Side-chain swaps in a minibinder against a Deinococcus DUF5063 protein

The target was a DUF5063 domain-containing protein from Deinococcus.

Target sequence: MDQQTAQELMTHIVAPAFELFVERRNASLLELDFALLALSNAVSHFPNISDWPDDAESSLDYAVLSAEISRHWPELGLYDLNTGEGLTDHSSEIGDAIDDLADIALDLGRSLEIAHVNVSGAVSQLRFWYDAHWDDHAADLRKHLTWLLNK

Starting binder sequence: MEEVKEFVKDEEDREEVIAFLREYVETGDLEFLKEGVKYLRRKMRDHEGFRQLQKYIDKLVRENAKRR

The predicted pose of the binder on its target:
Amino acid sequence: MDQQTAQELMTHIVAPAFELFVERRNASLLELDFALLALSNAVSHFPNISDWPDDAESSLDYAVLSAEISRHWPELGLYDLNTGEGLTDHSSEIGDAIDDLADIALDLGRSLEIAHVNVSGAVSQLRFWYDAHWDDHAADLRKHLTWLLNK
Amino acid sequence: MEEVKEFVKDEEDREEVIAFLREYVETGDLEFLKEGVKYLRRKMRDHEGFRQLQKYIDKLVRENAKRR
């Protein structure tokens, strides 16, 4: 992938999603759900990694991201991981919507940091971690958002 | 691969992940890394442990690339 195309993906897809997830501004839960779908669809077409980018010092901290997300998204909490619905006495596995969003945001933020030195590598490494890790977080969170939006 | 003990506590899970990582080291095929991570993501919701796995994988890939 050429550098200009990779930079456009980081600028127009990854950075706006990161800012939305962490800072929210005036976004609704519906806008969050749509952004997760749009991000997932876009990242699923990013090129597969063939050359691992050099390590970059990360300024990101999960606890800081998690706290910021929790403050901006008070509607998000624990949920039934199997159904996406609110917890009941019968819930056997518990999802955490703040954790879902924080894990996704952490990977987006790391990719944005790597992009400063290797934008093509940032794009393909984000695809790798989407496939390996946070596609599940996004899917689980979207299931919960569907319930929140229709209850 | 002693470092895996520090963030994957279950011995059976640790053995599976180490097997996938060894396949990656021997073959250079990144799909083995992806399969090892996917194995753990279904069993592990510990964000701290998973971040340590990500760091380990970054290190492992860089070390393996130097050998080629």
């Amino acid at each position: 992938m050429d550098q200009q195309t990779a930079q456009e993906l980081m600028t127009h897809i990854v950075a706006p999603a990161f800012e939305l997830f962490v800072e929210r501004r005036n976004a609704s839960l519906l806008e969050l759900d749509f952004a997760l779908l749009a991000l997932s669809n876009a990242v699923s077409h990013f090129p597969n990694i063939s050359d691992w980018p050099d390590d970059a010092e990360s300024s990101l901290d999960y606890a800081v991201l998690s706290a910021e997300i929790s403050r901006h998204w008070p509607e998000l909490g624990l949920y039934d991981l199997n159904t996406g619905e609110g917890l009941t006495d019968h819930s056997s596995e518990i999802g955490d919507a703040i954790d879902d969003l924080a894990d996704i945001a952490l990977d987006l933020g790391r990719s944005l940091e790597i992009a400063h030195v290797n934008v093509s590598g940032a794009v393909s490494q984000l695809r790798f971690w989407y496939d390996a890790h946070w596609d599940d977080h996004a899917a689980d969170l979207r299931k919960h958002l569907t319930w929140l939006l229709n209850k | 691969m002693e470092e895996v003990k520090e963030f994957v506590k279950d011995e059976e899970d640790r053995e599976e992940v180490i097997a996938f990582l060894r396949e990656y080291v021997e073959t250079g095929d990144l799909e083995f890394l992806k399969e090892g991570v996917k194995y753990l993501r279904r069993k592990m919701r510990d964000h701290e442990g998973f971040r340590q796995l990500q760091k380990y994988i970054d290190k492992l890939v860089r070390e393996n690339a130097k050998r080629r």

All structures and binding outcomes here were computed predictions, and none was measured experimentally.

1. The first design applied R45K+F50Y to the starting binder, the initial reference. Binder R45 had formed a salt bridge with target D140, and F50 had rested against target H133. The predicted interaction between the target and this variant suffered, and the swaps were dropped. Y50 still met H133, but K45 found no lasting partner. The shorter reach of lysine may have mattered, although the added tyrosine hydroxyl could also have contributed.

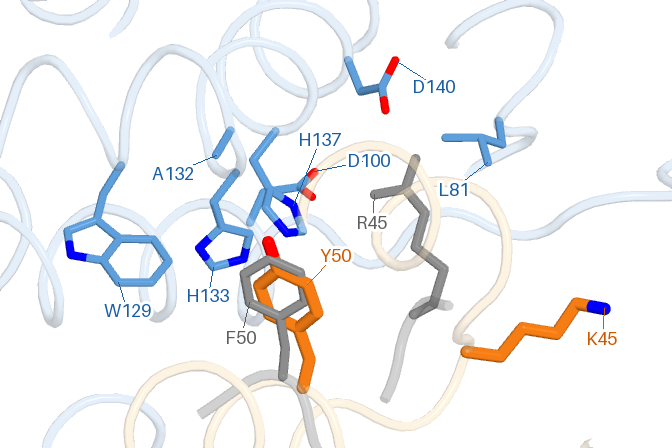
R45K+F50Y near target H133 and D140, with old side chains in gray, new ones in orange and target residues in blue. The close-ups each come from a single predicted structure, whose polar contacts are dashed; some don't hold up in repeat predictions, and the text doesn't count them.

2. In L30K+I57V, binder L30 had lain against target I49 and W52, and I57 against target W52 and W129. With these swaps applied, predicted binding was greatly reduced, and the reference stood. K30 hydrogen-bonded to the I49 backbone, and both new residues touched target F128, but neither reached W52. Withdrawing nonpolar cover from that tryptophan was a plausible cause.

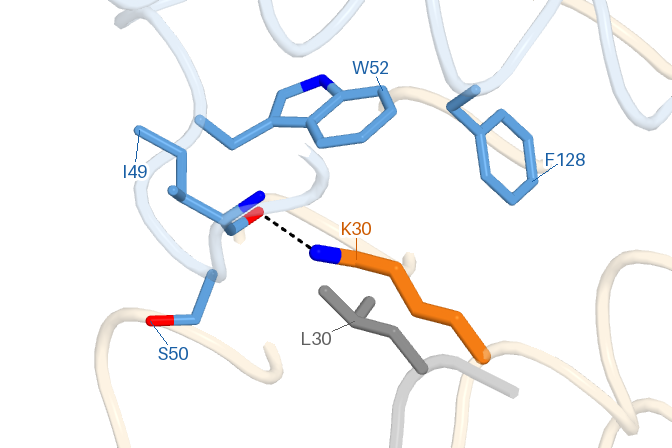
L30K with target I49, S50, W52 and F128.

3. L33Y replaced a binder leucine that had sat against target F128. With this swap, the modelled association seemed to deteriorate sharply, and the leucine was retained. The variant could not be placed reliably on the target. Since nothing else had changed, the space beside F128 probably could not accommodate the larger ring or its polar hydroxyl.

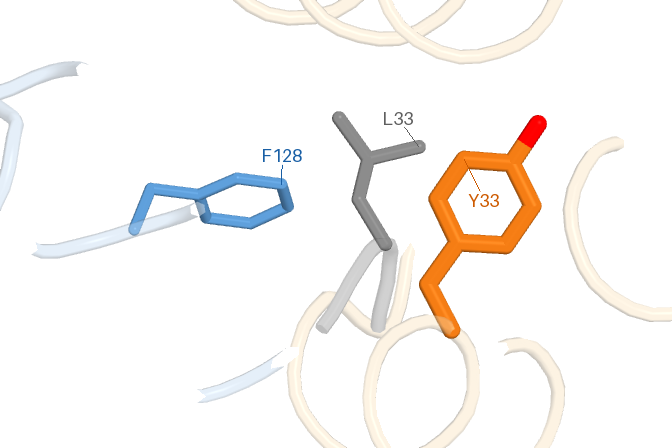
L33Y beside target F128.

4. L30V+Q54R changed the binder leucine next to target I49 and W52, along with a glutamine that had hydrogen-bonded to target D107 and leaned on W129. The predicted interaction suffered badly, and neither swap was kept. R54 made a salt bridge with D107 and stayed against W129. V30 touched I49 and target F128, but both it and binder I57 lost W52. The new charge pair evidently did not compensate, though either swap could have done the damage.

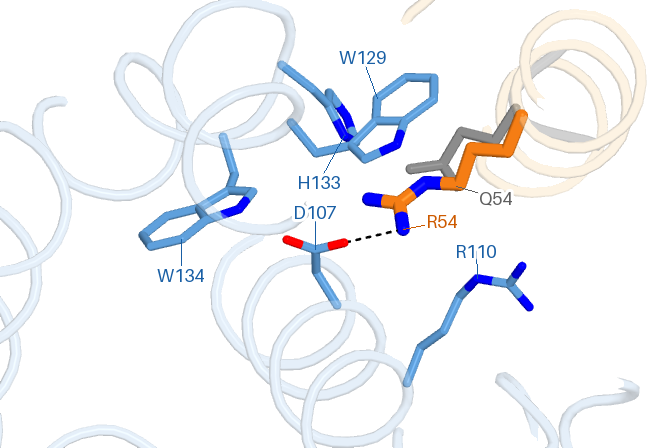
Q54R with target D107, R110, W129 and H133.

5. L40A+Q54K altered binder L40, which had no persistent contact with the target, and again the glutamine at target D107 and W129. With the pair applied, predicted binding was enhanced, and this design became the reference. K54 formed a salt bridge with D107, lay along W129 and target H133, and hydrogen-bonded to H133. Binder R51 also gained salt bridges to target D99 and D103. Lysine appeared to suit a site where an acid adjoins aromatic rings, although an indirect effect of A40, still outside the interface, could not be excluded.

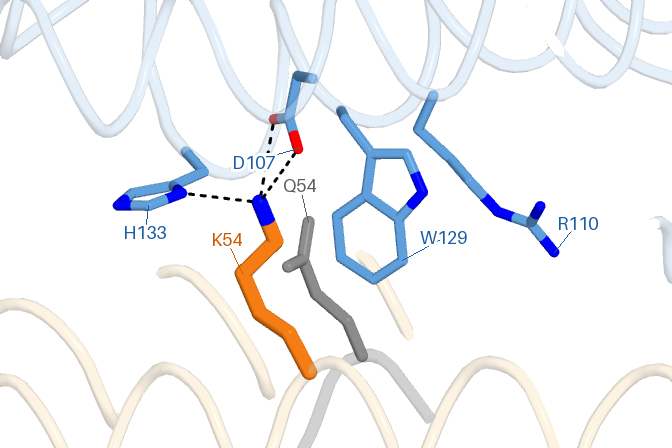
Q54K with target D107, R110, W129 and H133.

6. R51M+R62E exchanged two binder arginines. R51 had touched target Y62 and paired with D99 and D103, while R62 had lain against target D54 and D55, pairing with the latter. The modelled association seemed to deteriorate greatly, so both arginines stayed. M51 reached target L106 but could form no salt bridges, and E62 put a negative charge near D55. Both changes probably conflicted with this acidic surface.

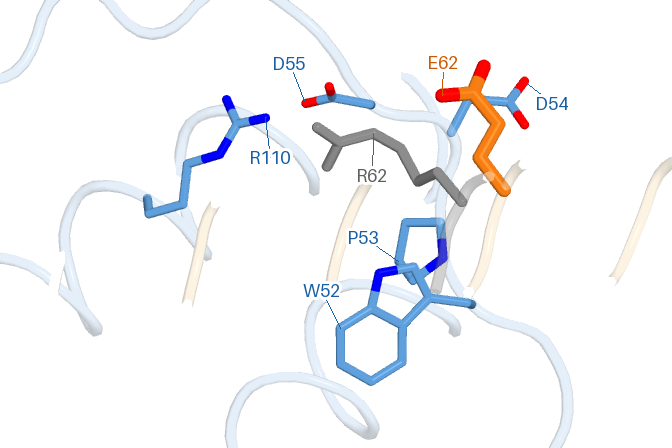
R62E with target W52, D54, D55 and R110.

7. In V61I+K66R, binder V61 had contacted target W52, whereas K66 had no regular partner on the target. The predicted interaction was essentially unaffected, and the reference was unchanged. I61 met W52 as valine had, and R66 remained uninvolved. Each swap preserved the chemistry of its position, and there was apparently room for an extra carbon beside the tryptophan.

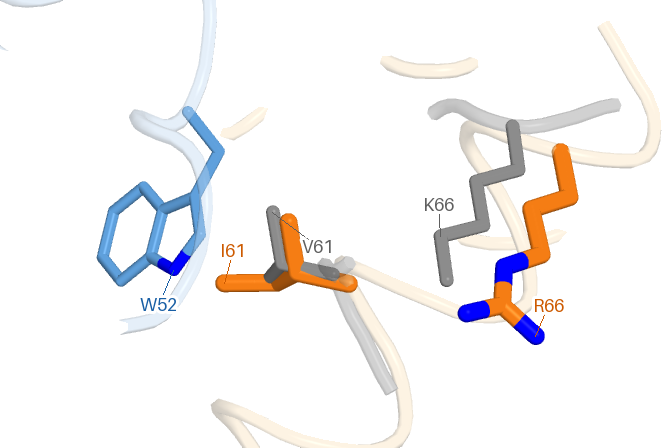
V61I+K66R, with target W52.

8. K34S shortened a binder lysine that had lain against target F128 and D131 and formed a salt bridge with D131. With K34S applied, predicted binding was roughly maintained, and the swap was not adopted. Serine kept the F128 contact and gave up D131. That salt bridge therefore seemed dispensable, as charge pairs exposed to water often are.

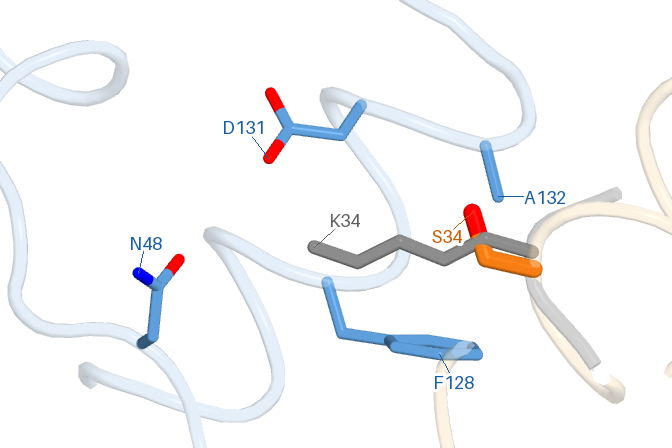
K34S with target N48, F128, D131 and A132.

9. L30I+L33Y replaced the binder leucines that had touched target W52 and F128, respectively. The modelled association seemed to deteriorate severely, and the design was set aside. No dependable bound arrangement emerged. L33Y alone had behaved the same way in design 3, so this result said little about isoleucine at position 30.

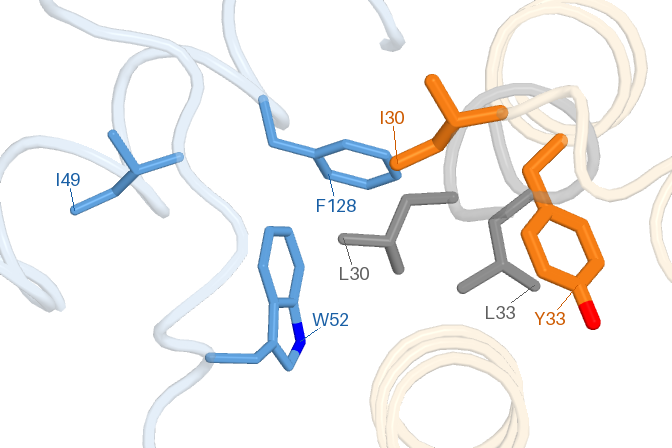
L30I+L33Y with target I49, W52 and F128.

10. In R41T+D58E, binder R41 had hydrogen-bonded to the backbone of target H133, touched H137 and paired with D136. Binder D58 had hydrogen-bonded to target W52 and Q125. The predicted interaction suffered, and the reference stood. T41 only rested against H133, while E58 stayed by W52 and traded its hydrogen bonds for a salt bridge with target R110. Binder K54 also lost H133. Threonine was presumably too short to replace the arginine, but the two effects were not separated.

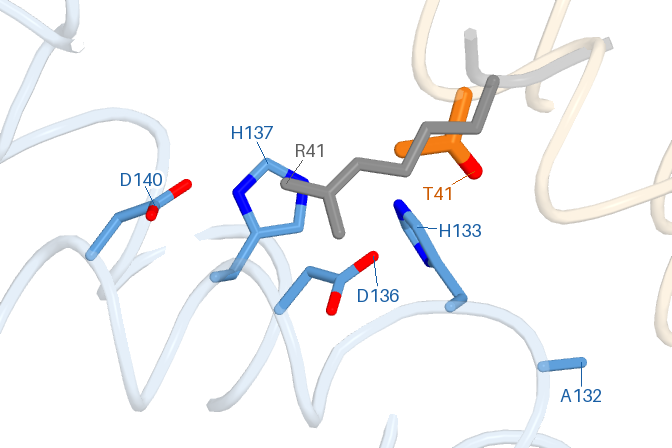
R41T with target A132, H133, D136 and H137.

11. K54R exchanged the binder lysine that had engaged target D107, W129 and H133. With this swap applied, predicted binding was greatly reduced, and lysine stayed. Arginine retained the salt bridge, the W129 contact and the hydrogen bond to H133, but no longer lay against that histidine. Binder R51 lost its pairing with target D99, and I57 lost W129. Positive charge alone was evidently insufficient, perhaps because the broad guanidinium group disturbed the surrounding fit.

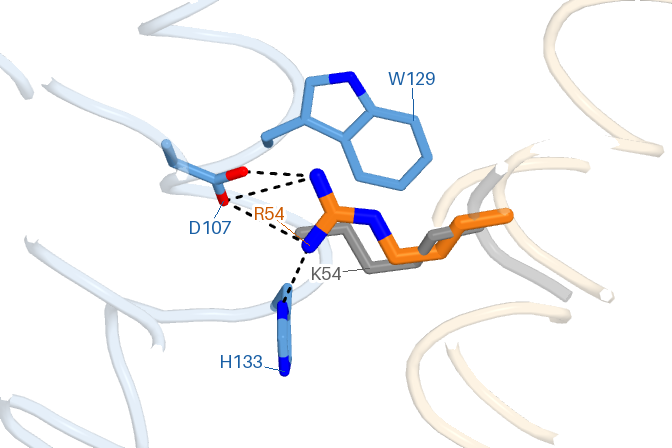
K54R with target D107, W129 and H133.

12. D58N+V61D changed two binder residues that had touched target W52, with D58 also hydrogen-bonding to W52 and Q125. The modelled association seemed to deteriorate markedly, and both swaps were discarded. N58 kept Q125 but turned from W52 to target W129, while D61 remained against W52. A carboxylate on a nonpolar ring is costly to strip of water, which may have compounded the loss of the W52 hydrogen bond.

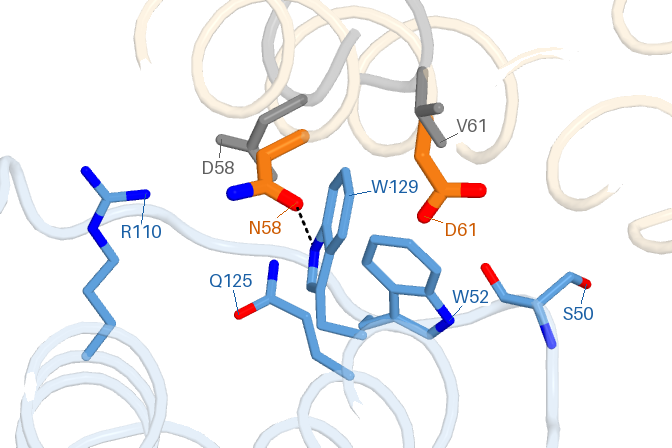
D58N+V61D with target W52, Q125 and W129.

13. In L30E+F50H, binder L30 had contacted target W52, and F50 had contacted target H133. The predicted interaction suffered heavily, leaving the reference in place. E30 met target I49 in place of W52, and H50 only grazed H133. Binder R51 lost target Y62, D99 and D103 as well. Making two nonpolar contacts polar probably loosened the interface, in unknown proportions.

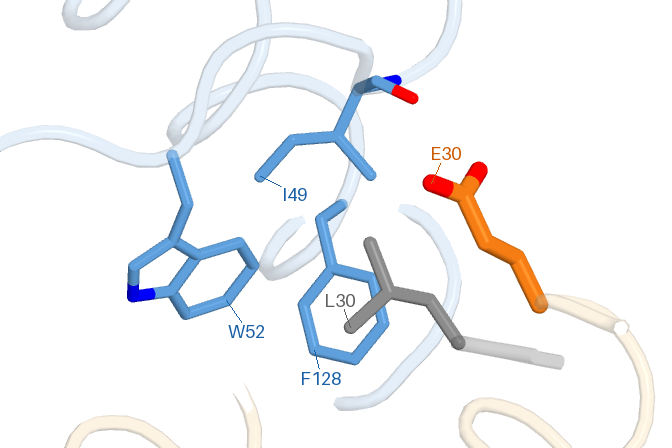
L30E with target I49, W52 and F128.

14. K54Q+L60V restored the original glutamine at the binder position facing target D107, W129 and H133, and shortened L60, which lay outside the interface. With these swaps applied, predicted binding was much reduced, and neither was kept. Q54 touched only W129, and V60 remained clear of the target. The missing D107 and H133 contacts supported the case for lysine, although V60 might have affected the binder's own fold.

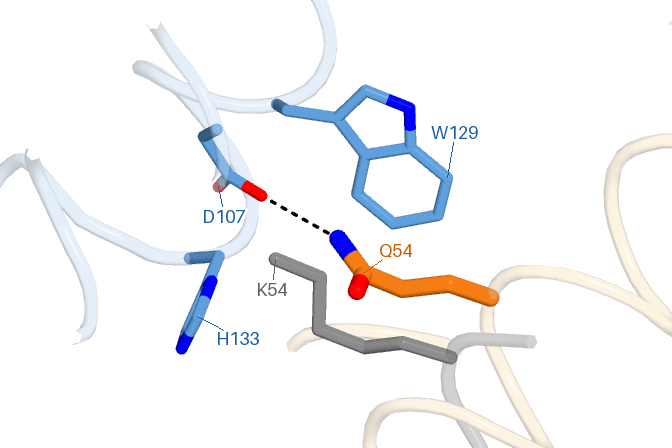
K54Q with target D107, W129 and H133.

15. K34E+V61Q altered the binder lysine at target F128 and D131 and the valine at target W52. The modelled association seemed to deteriorate drastically, and the design was rejected. Its position on the target was too uncertain for contacts to be assigned. Design 8 had shown that the lysine could be spared, so repulsion between E34 and D131, a polar group beside W52, or both were likelier causes than the lost salt bridge.

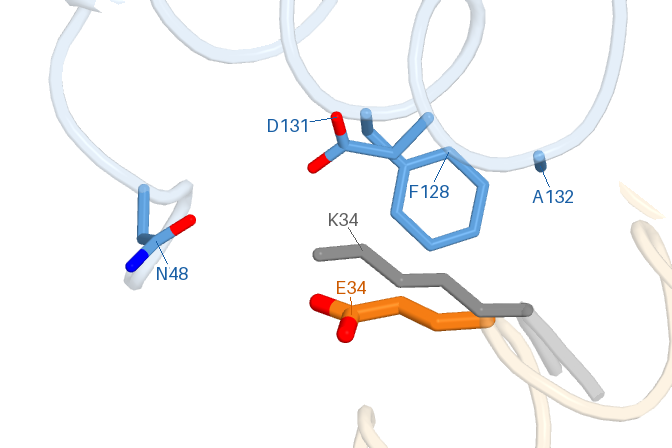
K34E, with the variant overlaid on the reference's pose, near target F128 and D131.

16. R51F+R62E returned to binder R51, which had met target Y62, D99 and D103, and binder R62, which had met target D54 and D55. The predicted interaction suffered greatly, and the reference stood. F51 contacted target L106, and E62 sat near the like charge of target D54. As in design 6, a nonpolar contact seemed a poor exchange for salt bridges, but because both designs contained R62E, the cost at each position remained unknown.

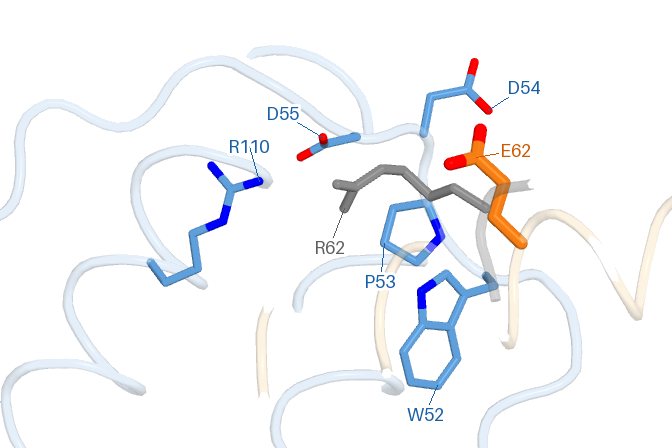
R62E with target W52, D54, D55 and R110.

17. Q52E changed a binder glutamine that had made no sustained contact with the target. With Q52E applied, predicted binding was enhanced, and this design became the reference. E52 did not engage the target either. Elsewhere, binder L30 regained target I49, K38 reached target D131 and R45 paired with target E93, while binder V37 lost target W129 and D58 lost target Q125. These scattered shifts gave no clear explanation, and the effect was presumably indirect.

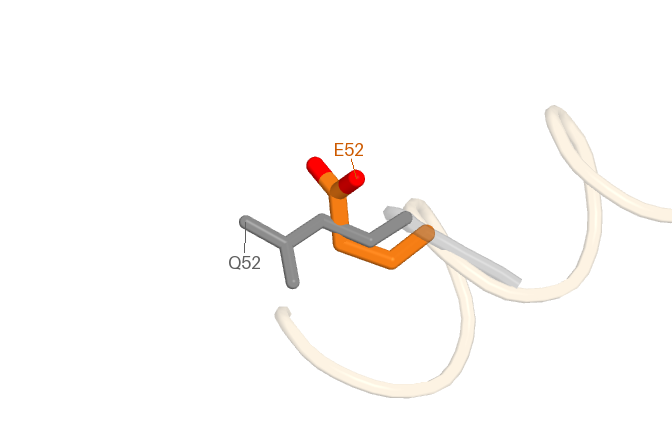
Q52E, with no target residue near enough to be drawn.

18. R14A+A65K replaced two binder residues, neither of which had been in regular contact with the target. The modelled association seemed to improve, and the design became the reference. A14 stayed away from the interface, but K65 formed salt bridges with target D51 and D54 and hydrogen-bonded to the backbone of target W52. A long cationic side chain reaching this acidic loop was the likely reason, although it was not tested without R14A.

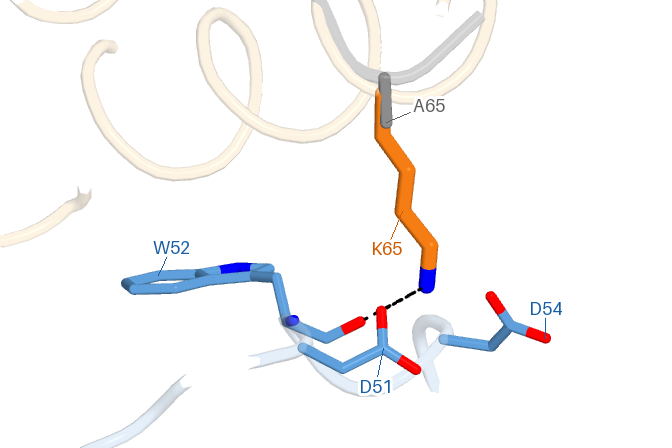
A65K with target D51, W52 and D54.

19. In L30S+E31R, binder L30 had lain against target I49, S50 and W52, while E31 had only brushed target N48. The predicted interaction suffered, and the swaps were dropped. S30 made just glancing contact with I49 and target F128, and R31 found no stable partner. Serine was probably too small and polar to cover the loop as leucine had.

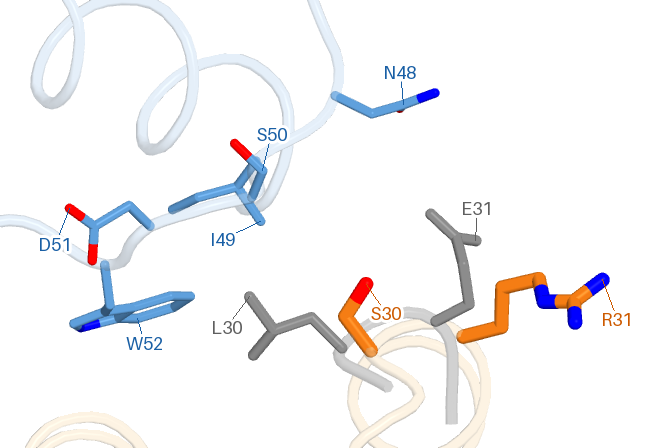
L30S+E31R with target N48, I49, S50 and W52.

The best design overall was design 18, which carried R14A+L40A+Q52E+Q54K+A65K. It was predicted to bind far better than the starting binder, and its interface was modelled with confidence.

Final binder sequence: MEEVKEFVKDEEDAEEVIAFLREYVETGDLEFLKEGVKYARRKMRDHEGFRELKKYIDKLVRENKKRR

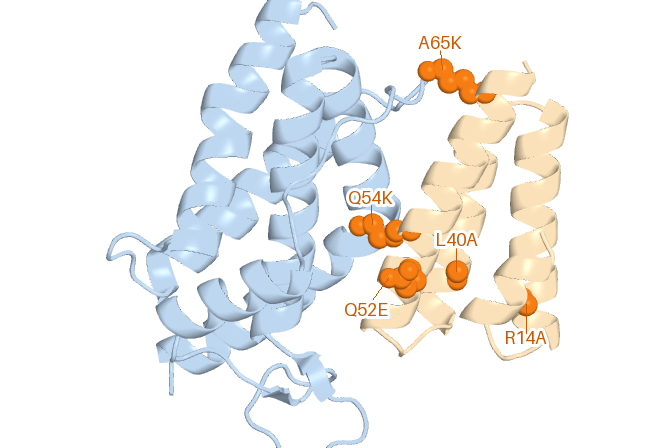
The whole final complex, with the target in pale blue, the binder in pale orange and side chains that differ from the start as orange spheres.

The predictions favored a binder that covered the target's aromatic residues with closely fitting nonpolar side chains. Binder L30, L33, I57 and V61 did this across target I49, W52, F128 and W129, while F50 met target H133 and D58 hydrogen-bonded to target W52. Position 61 appeared to accept isoleucine. Tyrosine at 33 was strongly disfavored, and every design that replaced L30 or made position 61 polar fared worse, though always with a second swap present.

Around this patch, the predictions favored positive charges facing the target's acids: binder K54 at D107, R51 at D99 and D103, R41 at D136, and K65 at D51 and D54. Shape mattered as well as charge, since position 54 preferred lysine to arginine, whereas the salt bridge from position 34 was optional. Away from the interface, glutamate was favored over glutamine at binder position 52, for unclear reasons. The paired swaps also argued, less conclusively, against shortening R41, making position 51 nonpolar, or placing acids at binder positions 34 and 62, where they would face the target's own negative charges.